The binder covers a patch of a Carboxylicivirga LytTR family transcriptional regulator where a helix near the end of the chain lies beside a short strand and the loop leading into it. The surface mixes nonpolar side chains with charged ones, and the binder is a nanobody (VHH). The structures here are models, and every verdict on binding is a prediction computed from the modelled interface, with nothing measured.

Target sequence: MKKSTLILECQNQVQRIKCQHIVYLQYQQGAIRIWLNNNTQKQHSKSLRVVEQSLPDNFVKINRNVIINLHYLSAYFKTSQKVVLENGVEFDVSRRNASPLLGKILLLT

Starting nanobody: EVQLVESGGGLVQTGDSLRLSCAASGSTSGISIMAWFRQAPGKQRELVARVRDDGETYYADFAKVRFTISRDTAKQTVYLQMSSLRPEDTAVYYCAVVKGVGMYWGQGTQVTVSS

Here is the predicted structure of the unmutated complex.
Amino acid sequence: MKKSTLILECQNQVQRIKCQHIVYLQYQQGAIRIWLNNNTQKQHSKSLRVVEQSLPDNFVKINRNVIINLHYLSAYFKTSQKVVLENGVEFDVSRRNASPLLGKILLLT
Amino acid sequence: EVQLVESGGGLVQTGDSLRLSCAASGSTSGISIMAWFRQAPGKQRELVARVRDDGETYYADFAKVRFTISRDTAKQTVYLQMSSLRPEDTAVYYCAVVKGVGMYWGQGTQVTVSS
Repeated sequence: MKKSTLILECQNQVQRIKCQHIVYLQYQQGAIRIWLNNNTQKQHSKSLRVVEQSLPDNFVKINRNVIINLHYLSAYFKTSQKVVLENGVEFDVSRRNASPLLGKILLLT
Repeated sequence: EVQLVESGGGLVQTGDSLRLSCAASGSTSGISIMAWFRQAPGKQRELVARVRDDGETYYADFAKVRFTISRDTAKQTVYLQMSSLRPEDTAVYYCAVVKGVGMYWGQGTQVTVSS
């Protein structure tokens, strides 16, 4: 079941994040950092794999550590295998994720 | 975790019709989109049509008149009815599904349209 809201539960806190506000998620140093369209971030100690299960279909994994929201994709450079997001952030696209990424870009027009 | 089995391809003549089908199996709950792509020799893979779980469809310009996509949600099967086939429709046709973050591809089925 897909939801428009990502729910993150900590010991004494439940955090609700509207997926439309998420630009990308990045796993770094044991935590997921969730970057929002207002230039702030949220952090949670769950794995990327667990959070993936709660994300709607406009999200796509582009490498081991990064999931992007295609709504904020500015460009995908196939030769250099890089994406540029609307906030200017760039990421490398891993070999195994290139075909799913291109497929979703073409599919979610 | 999602397996796709395509069928219905083959060799036909210009003007013929074909119906492609693709059954999804495995972890199929949560499939939001089922789609057909094609790839002709020497060309890039291109979207033919897709259908969402709410029934909304989208067709590439070349497909709008001659092709119809449909979905049987109970069987988790997507179909592509192709009519008035032309040699330029010759390609490997690929089934694809989207489930959450994931996108899954079938192995492809060859469609060859002779003069």

Residues are numbered sequentially along each chain, without an antibody numbering scheme. At the outset, the binder's CDR3 lies against target K104 and the stretch from E52 to K61. Binder CDR1, CDR2 and framework residues gather around target L107, and binder S32 and R52 meet target D57. Each step mutates the binder and is compared with the incumbent, the best design so far.

## Step 1: V98→E/V101→D

Both valines are in CDR3. V98 packs against target D57 and K104, while V101 contacts target E52, L55, F59, V60 and K61 and hydrogen-bonds to K104 through its backbone. Predicted binding is far weaker, and no reliable pose emerges. Two carboxylates probably fit poorly among nonpolar groups and near the acidic target E52 and D57, though their effects cannot be separated.

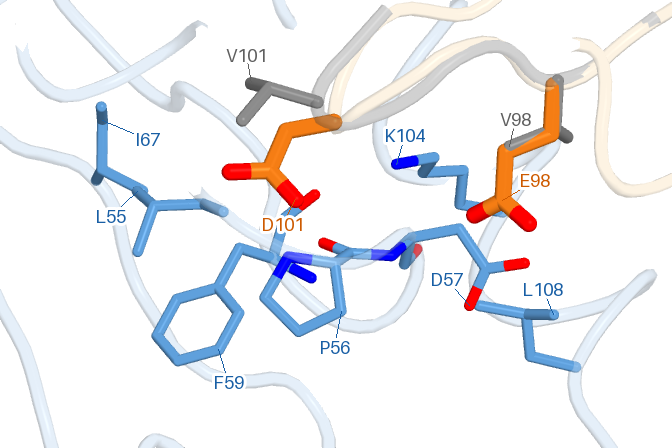
V98→E/V101→D overlaid on the earlier pose near target L55, D57, F59 and K104, with old side chains gray, new ones orange and target residues blue. In every panel, a dashed line is a polar contact in that particular model; the text follows the consensus of the predictions, so the two can differ.

## Step 2: R50→L/Y58→F

In CDR2, R50 rests on target L107 and Y58 grazes target T109. Predicted affinity decreases sharply, leaving the binding mode uncertain. Arginine has the more substantial contact, so losing its reach is a plausible cause, but this pair cannot establish that.

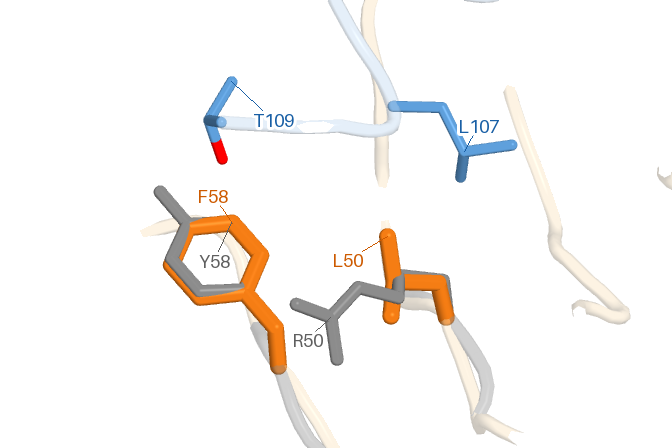
R50→L/Y58→F overlaid on the earlier pose, with target L107 and T109.

## Step 3: G100→A

G100 in CDR3 makes a backbone hydrogen bond to target K104. With alanine, the modelled interaction is essentially unchanged, and the starting design remains the incumbent. The bond persists, as suits a contact that needs no side chain, and there appears to be room for a methyl group.

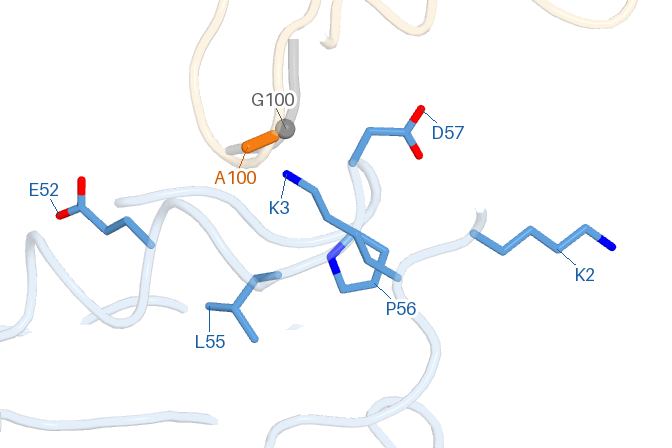
G100→A, with target E52, L55, P56 and D57.

## Step 4: G102→H

G102, also in CDR3, only brushes target K104. Predicted affinity stays about level, so the mutation is not kept. Histidine hydrogen-bonds to target E52, but two bonds disappear: binder Q44 to target K78, and the binder V101 backbone to target K104. The gain and losses may roughly cancel.

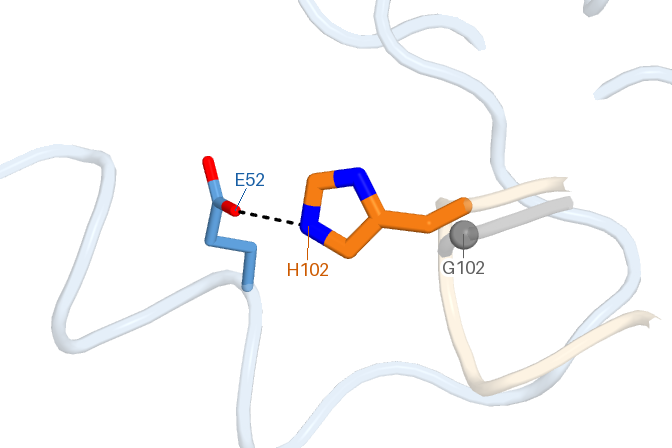
G102→H, with target E52.

## Step 5: A35→M

A35 of CDR1 makes marginal contact with target L107. Methionine is predicted to weaken binding greatly, and the complex has no dependable pose. Although nonpolar, it is probably too long for a space that target L107 and the surrounding binder side chains already fill.

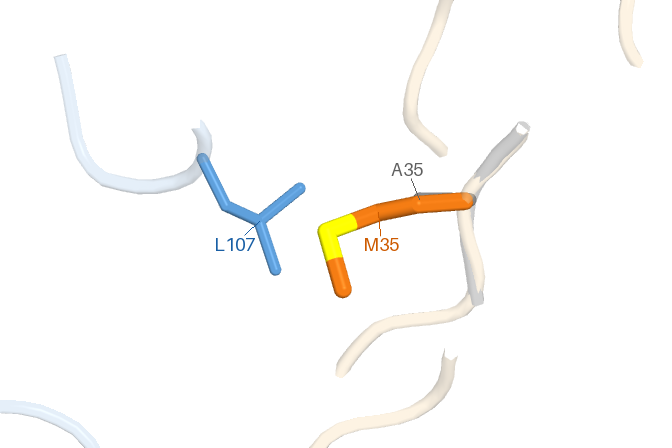
A35→M overlaid on the earlier pose, with target L107.

## Step 6: V98→N

This step changes V98 alone, where it packs on target D57 and K104. The modelled interaction gets much weaker, with no convincing placement of the binder. Asparagine is near valine in size and uncharged, which suggests that polarity is unwelcome here, or that valine's branched shape matters.

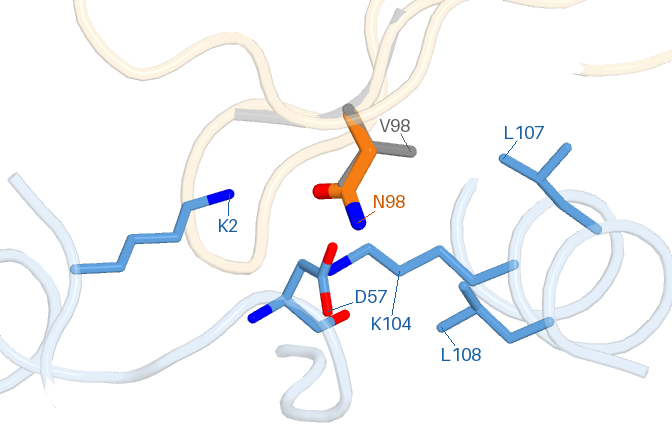
V98→N overlaid on the earlier pose, with target D57, K104 and L107.

## Step 7: Y58→T/V98→Y

Y58 has only a glancing contact with target T109, while V98 sits against target D57 and K104. Predicted binding is far weaker and the pose is unresolved. A tyrosine ring may overfill the valine's space, though the threonine could also contribute.

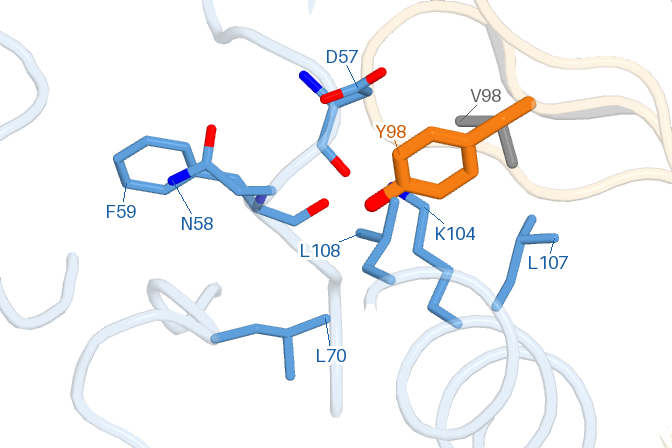
V98→Y overlaid on the earlier pose, with target D57, F59, K104 and L107.

## Step 8: Y58→F/G102→Y

Both original residues lie at the fringe of the contact, Y58 by target T109 and G102 by target K104. Predicted affinity increases, and the double mutant becomes the incumbent.

F58 has no lasting target contact, whereas Y102 hydrogen-bonds to target E52 and packs on E52 and K61. Elsewhere, binder R50 gains a hydrogen bond to the target L107 backbone, V98 reaches target L107, and V101 reaches target I67. Binder L47 loses its contact with L107, and V101 its backbone bond to target K104.

Tyrosine can lay its ring along the aliphatic parts of glutamate and lysine, adding packing that histidine lacked in step 4. That makes Y102 the likelier contributor, but neither mutation is tested alone.

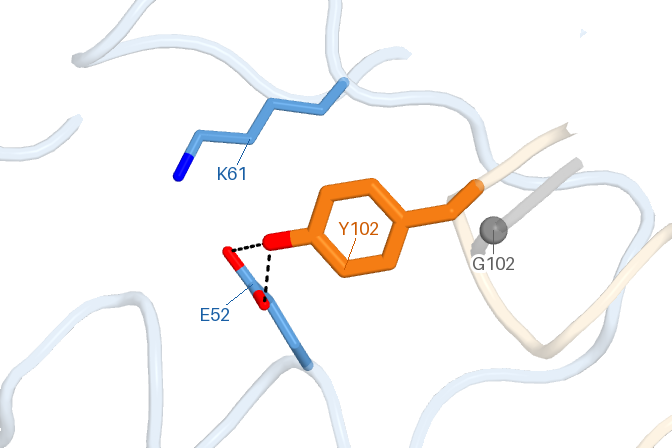
G102→Y, with target E52 and K61.

## Step 9: V98→W

In the new incumbent, V98 packs against target K104 and L107. Tryptophan brings a large decrease in predicted affinity, and no trustworthy pose is found. Nonpolar character alone seems insufficient. Together with the glutamate, asparagine and tyrosine variants, this suggests a snug site suited to a small aliphatic side chain.

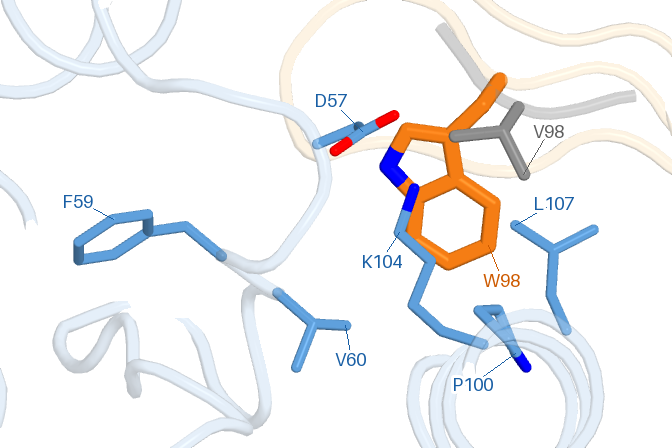
V98→W, with target D57, F59, K104 and L107.

## Step 10: G100→K

G100 still contributes its backbone hydrogen bond to target K104. Predicted binding is about the same with lysine, and the incumbent stays. K100 preserves that bond and adds one to the backbone of target Q53. The side chain is probably exposed enough that this new bond merely replaces one with water.

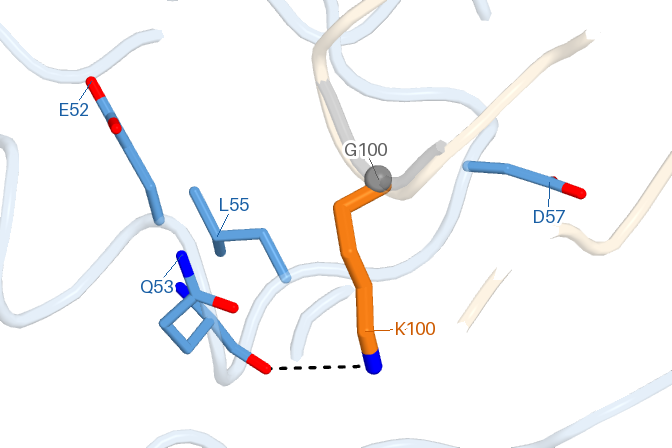
G100→K, with target E52, Q53, L55 and D57.

## Step 11: S32→T/D53→W

S32 in CDR1 hydrogen-bonds to target D57, and D53 in CDR2 lies just within reach of target M1. The pair is predicted to weaken binding. T32 keeps the hydrogen bond and W53 packs on M1, while binder F37 loses contact with target G103. Packing against a possibly mobile chain end may be worth little, but these contacts do not clearly explain the decline or assign it to either mutation.

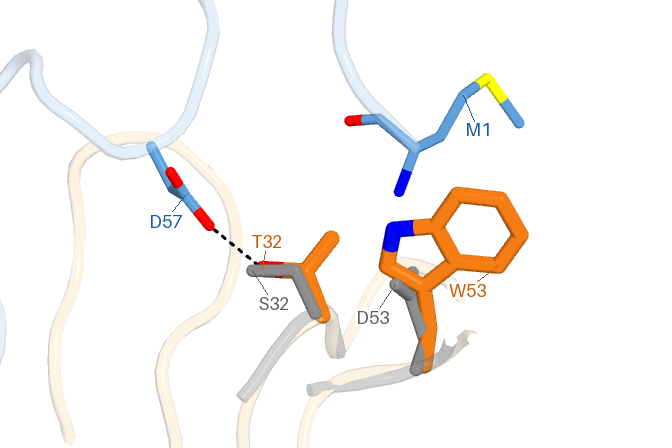
S32→T/D53→W, with target M1 and D57.

## Step 12: I33→K

I33 in CDR1 is one of the side chains packed around target L107. The modelled interaction gets far weaker, and the binder finds no well-defined position. Lysine likely spoils a nonpolar contact by bringing in a charge that is costly to shield from water.

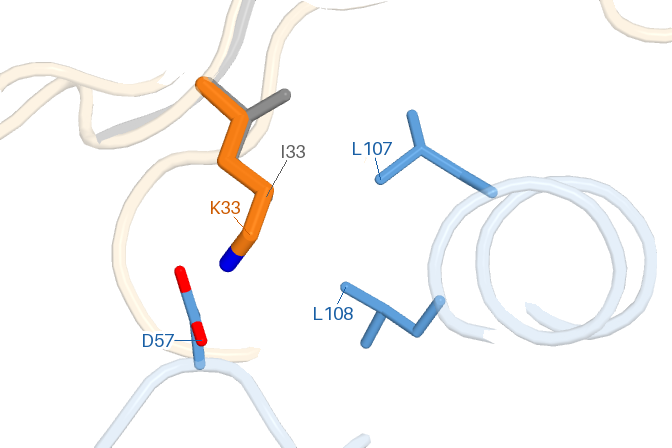
I33→K overlaid on the earlier pose, with target D57, L107 and L108.

## Step 13: M103→L

M103 in CDR3 lies on the target helix at P100, G103 and K104. Predicted binding is stronger with leucine, which is carried forward alongside F58 and Y102. L103 touches the same three residues, so no new partner accounts for the gain. Target G103 has no side chain and leaves a shallow hollow on the helix, which a branched, less flexible leucine may fill more neatly.

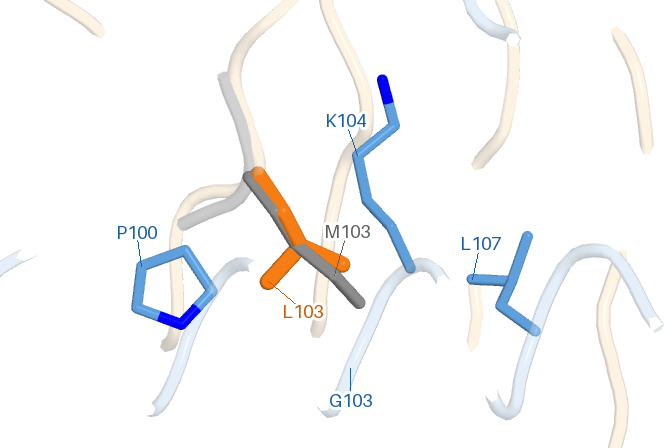
M103→L, with target P100, G103, K104 and L107.

## Step 14: V101→Q/Y102→H

V101 now packs on target E52, L55, F59, V60 and I67 and shares a backbone-to-backbone hydrogen bond with target K61. Y102 bonds to target E52 and packs on E52 and K61. Predicted affinity decreases steeply, with no credible pose. Glutamine would put a polar amide into a largely nonpolar pocket, as aspartate would in step 1, and histidine offers less packing surface than tyrosine. Either or both may be responsible.

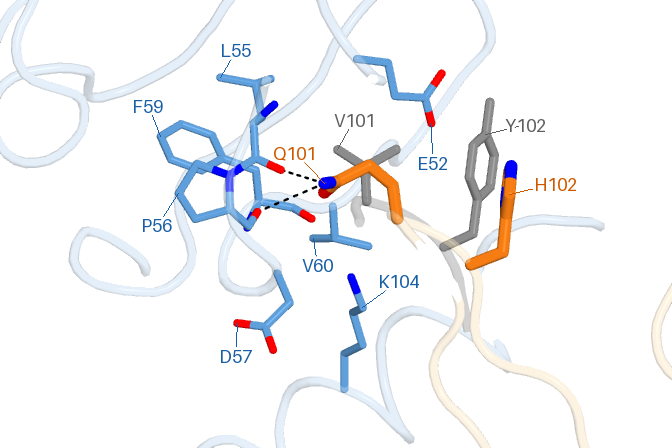
V101→Q/Y102→H, with target E52, L55, F59 and V60.

## Step 15: L103→Q

L103 covers target P100, G103 and K104. Glutamine is predicted to weaken binding severely, and the pose becomes uncertain. Its length is close to that of methionine, which this site accommodates, so the polar end is the likely problem.

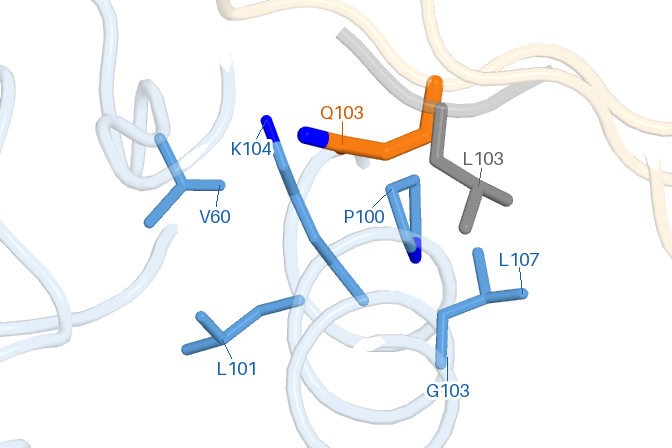
L103→Q, with target P100, G103, K104 and L107.

## Step 16: R50→T

R50 both packs on target L107 and hydrogen-bonds to its backbone. With threonine, predicted binding is much weaker. T50 still touches L107 but lacks the hydrogen bond. Binder I33 also loses L107, and binder V101 loses both its packing on target V60 and its backbone bond with target K61. Arginine's long reach and donor groups appear to help seat the whole binder, including distant CDR3 contacts.

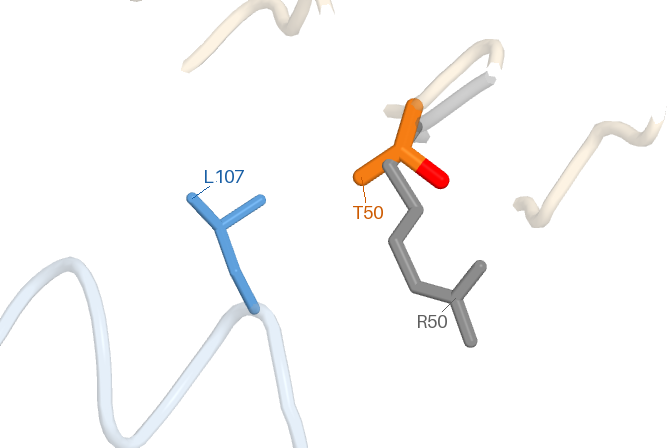
R50→T, with target L107.

## Step 17: R50→L/R52→H

These CDR2 arginines hold different parts of the target: R50 engages L107, and R52 forms a salt bridge with D57. The modelled interaction gets far weaker and yields no reliable arrangement. Leucine cannot supply a side-chain hydrogen bond, and histidine is shorter than arginine and usually neutral. Since every variant lacking R50 fares poorly, the separate value of R52 remains unknown.

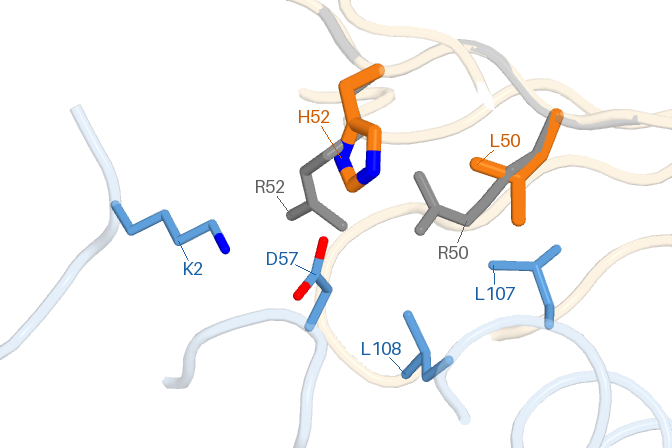
R50→L/R52→H overlaid on the earlier pose, with target D57, L107 and L108.

## Step 18: L103→P

The leucine being replaced packs along target P100, G103 and K104. A large decrease in predicted affinity follows, with no settled pose. Proline is nonpolar, but it probably cannot reach across the same surface, and its constrained backbone may distort CDR3.

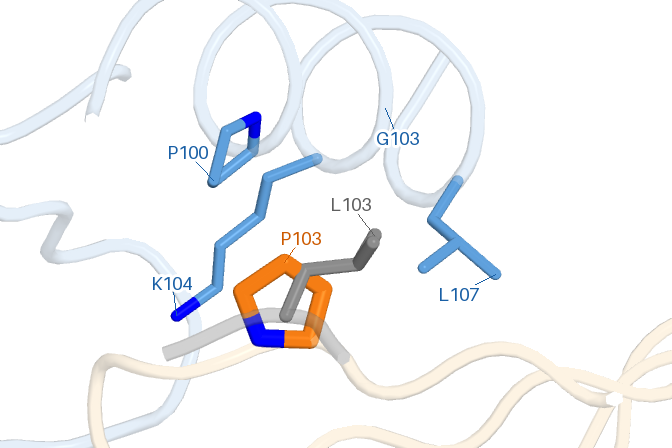
L103→P, with target P100, G103, K104 and L107.

## Step 19: S32→K

The hydroxyl-bearing S32 makes a hydrogen bond to target D57. Predicted binding is weaker with lysine, and the incumbent stands. Despite their opposite charges, K32 only grazes D57 and the hydrogen bond is lost. Lysine may simply be too long to bring its charge to a partner this close.

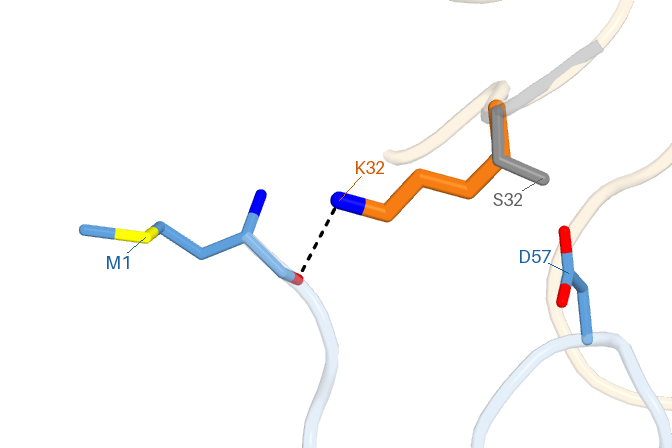
S32→K, with target M1 and D57.

## The resulting design

The best design is the one from step 13, carrying Y58→F/G102→Y/M103→L. Its predicted binding is far stronger than that of the starting nanobody, and its interface is modelled with confidence.

Final nanobody: EVQLVESGGGLVQTGDSLRLSCAASGSTSGISIMAWFRQAPGKQRELVARVRDDGETFYADFAKVRFTISRDTAKQTVYLQMSSLRPEDTAVYYCAVVKGVYLYWGQGTQVTVSS

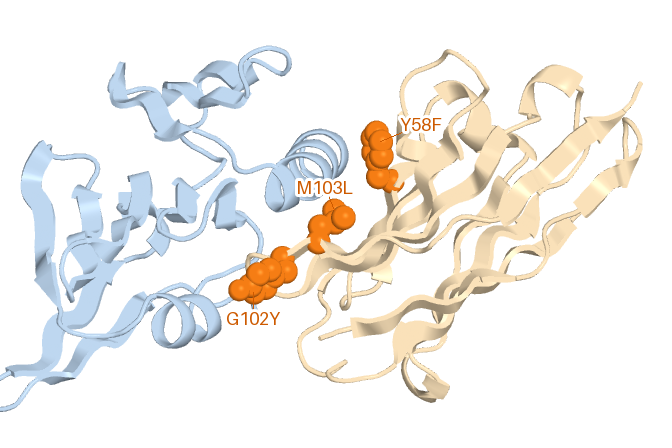
The whole final complex, with the target pale blue, the binder pale orange and side chains that differ from the start as orange spheres.

## What this target wants

The predictions favor a close nonpolar fit around target L107, supplied by binder I33, F37 and V98, with a small residue at nearby position 35. Binder R50 adds packing and a hydrogen bond to the L107 backbone, and is worth preserving. Along the same target helix, leucine is the best residue tried at binder position 103, covering P100, G103 and K104, while binder W105 packs on G103 and hydrogen-bonds to S99.

On the other side of the patch, the models favor keeping binder V101 in the pocket formed by target L55, F59, V60 and I67, with Y102 against target E52 and K61. Evidence for both comes from paired mutations. Target D57 is served by the short hydroxyl side chain of binder S32 and a salt bridge from R52. Binder position 100 works through its backbone and tolerates alanine or lysine with no predicted gain.

The predictions argue against polar or charged replacements at binder positions 33, 98, 101 and 103, extra bulk at 35 and 98, proline at 103, lysine at 32 and a shorter side chain at 50. An added hydrogen bond at the rim does not by itself bring stronger predicted binding, so the favored changes are those that extend or refine packing while leaving the central contacts intact.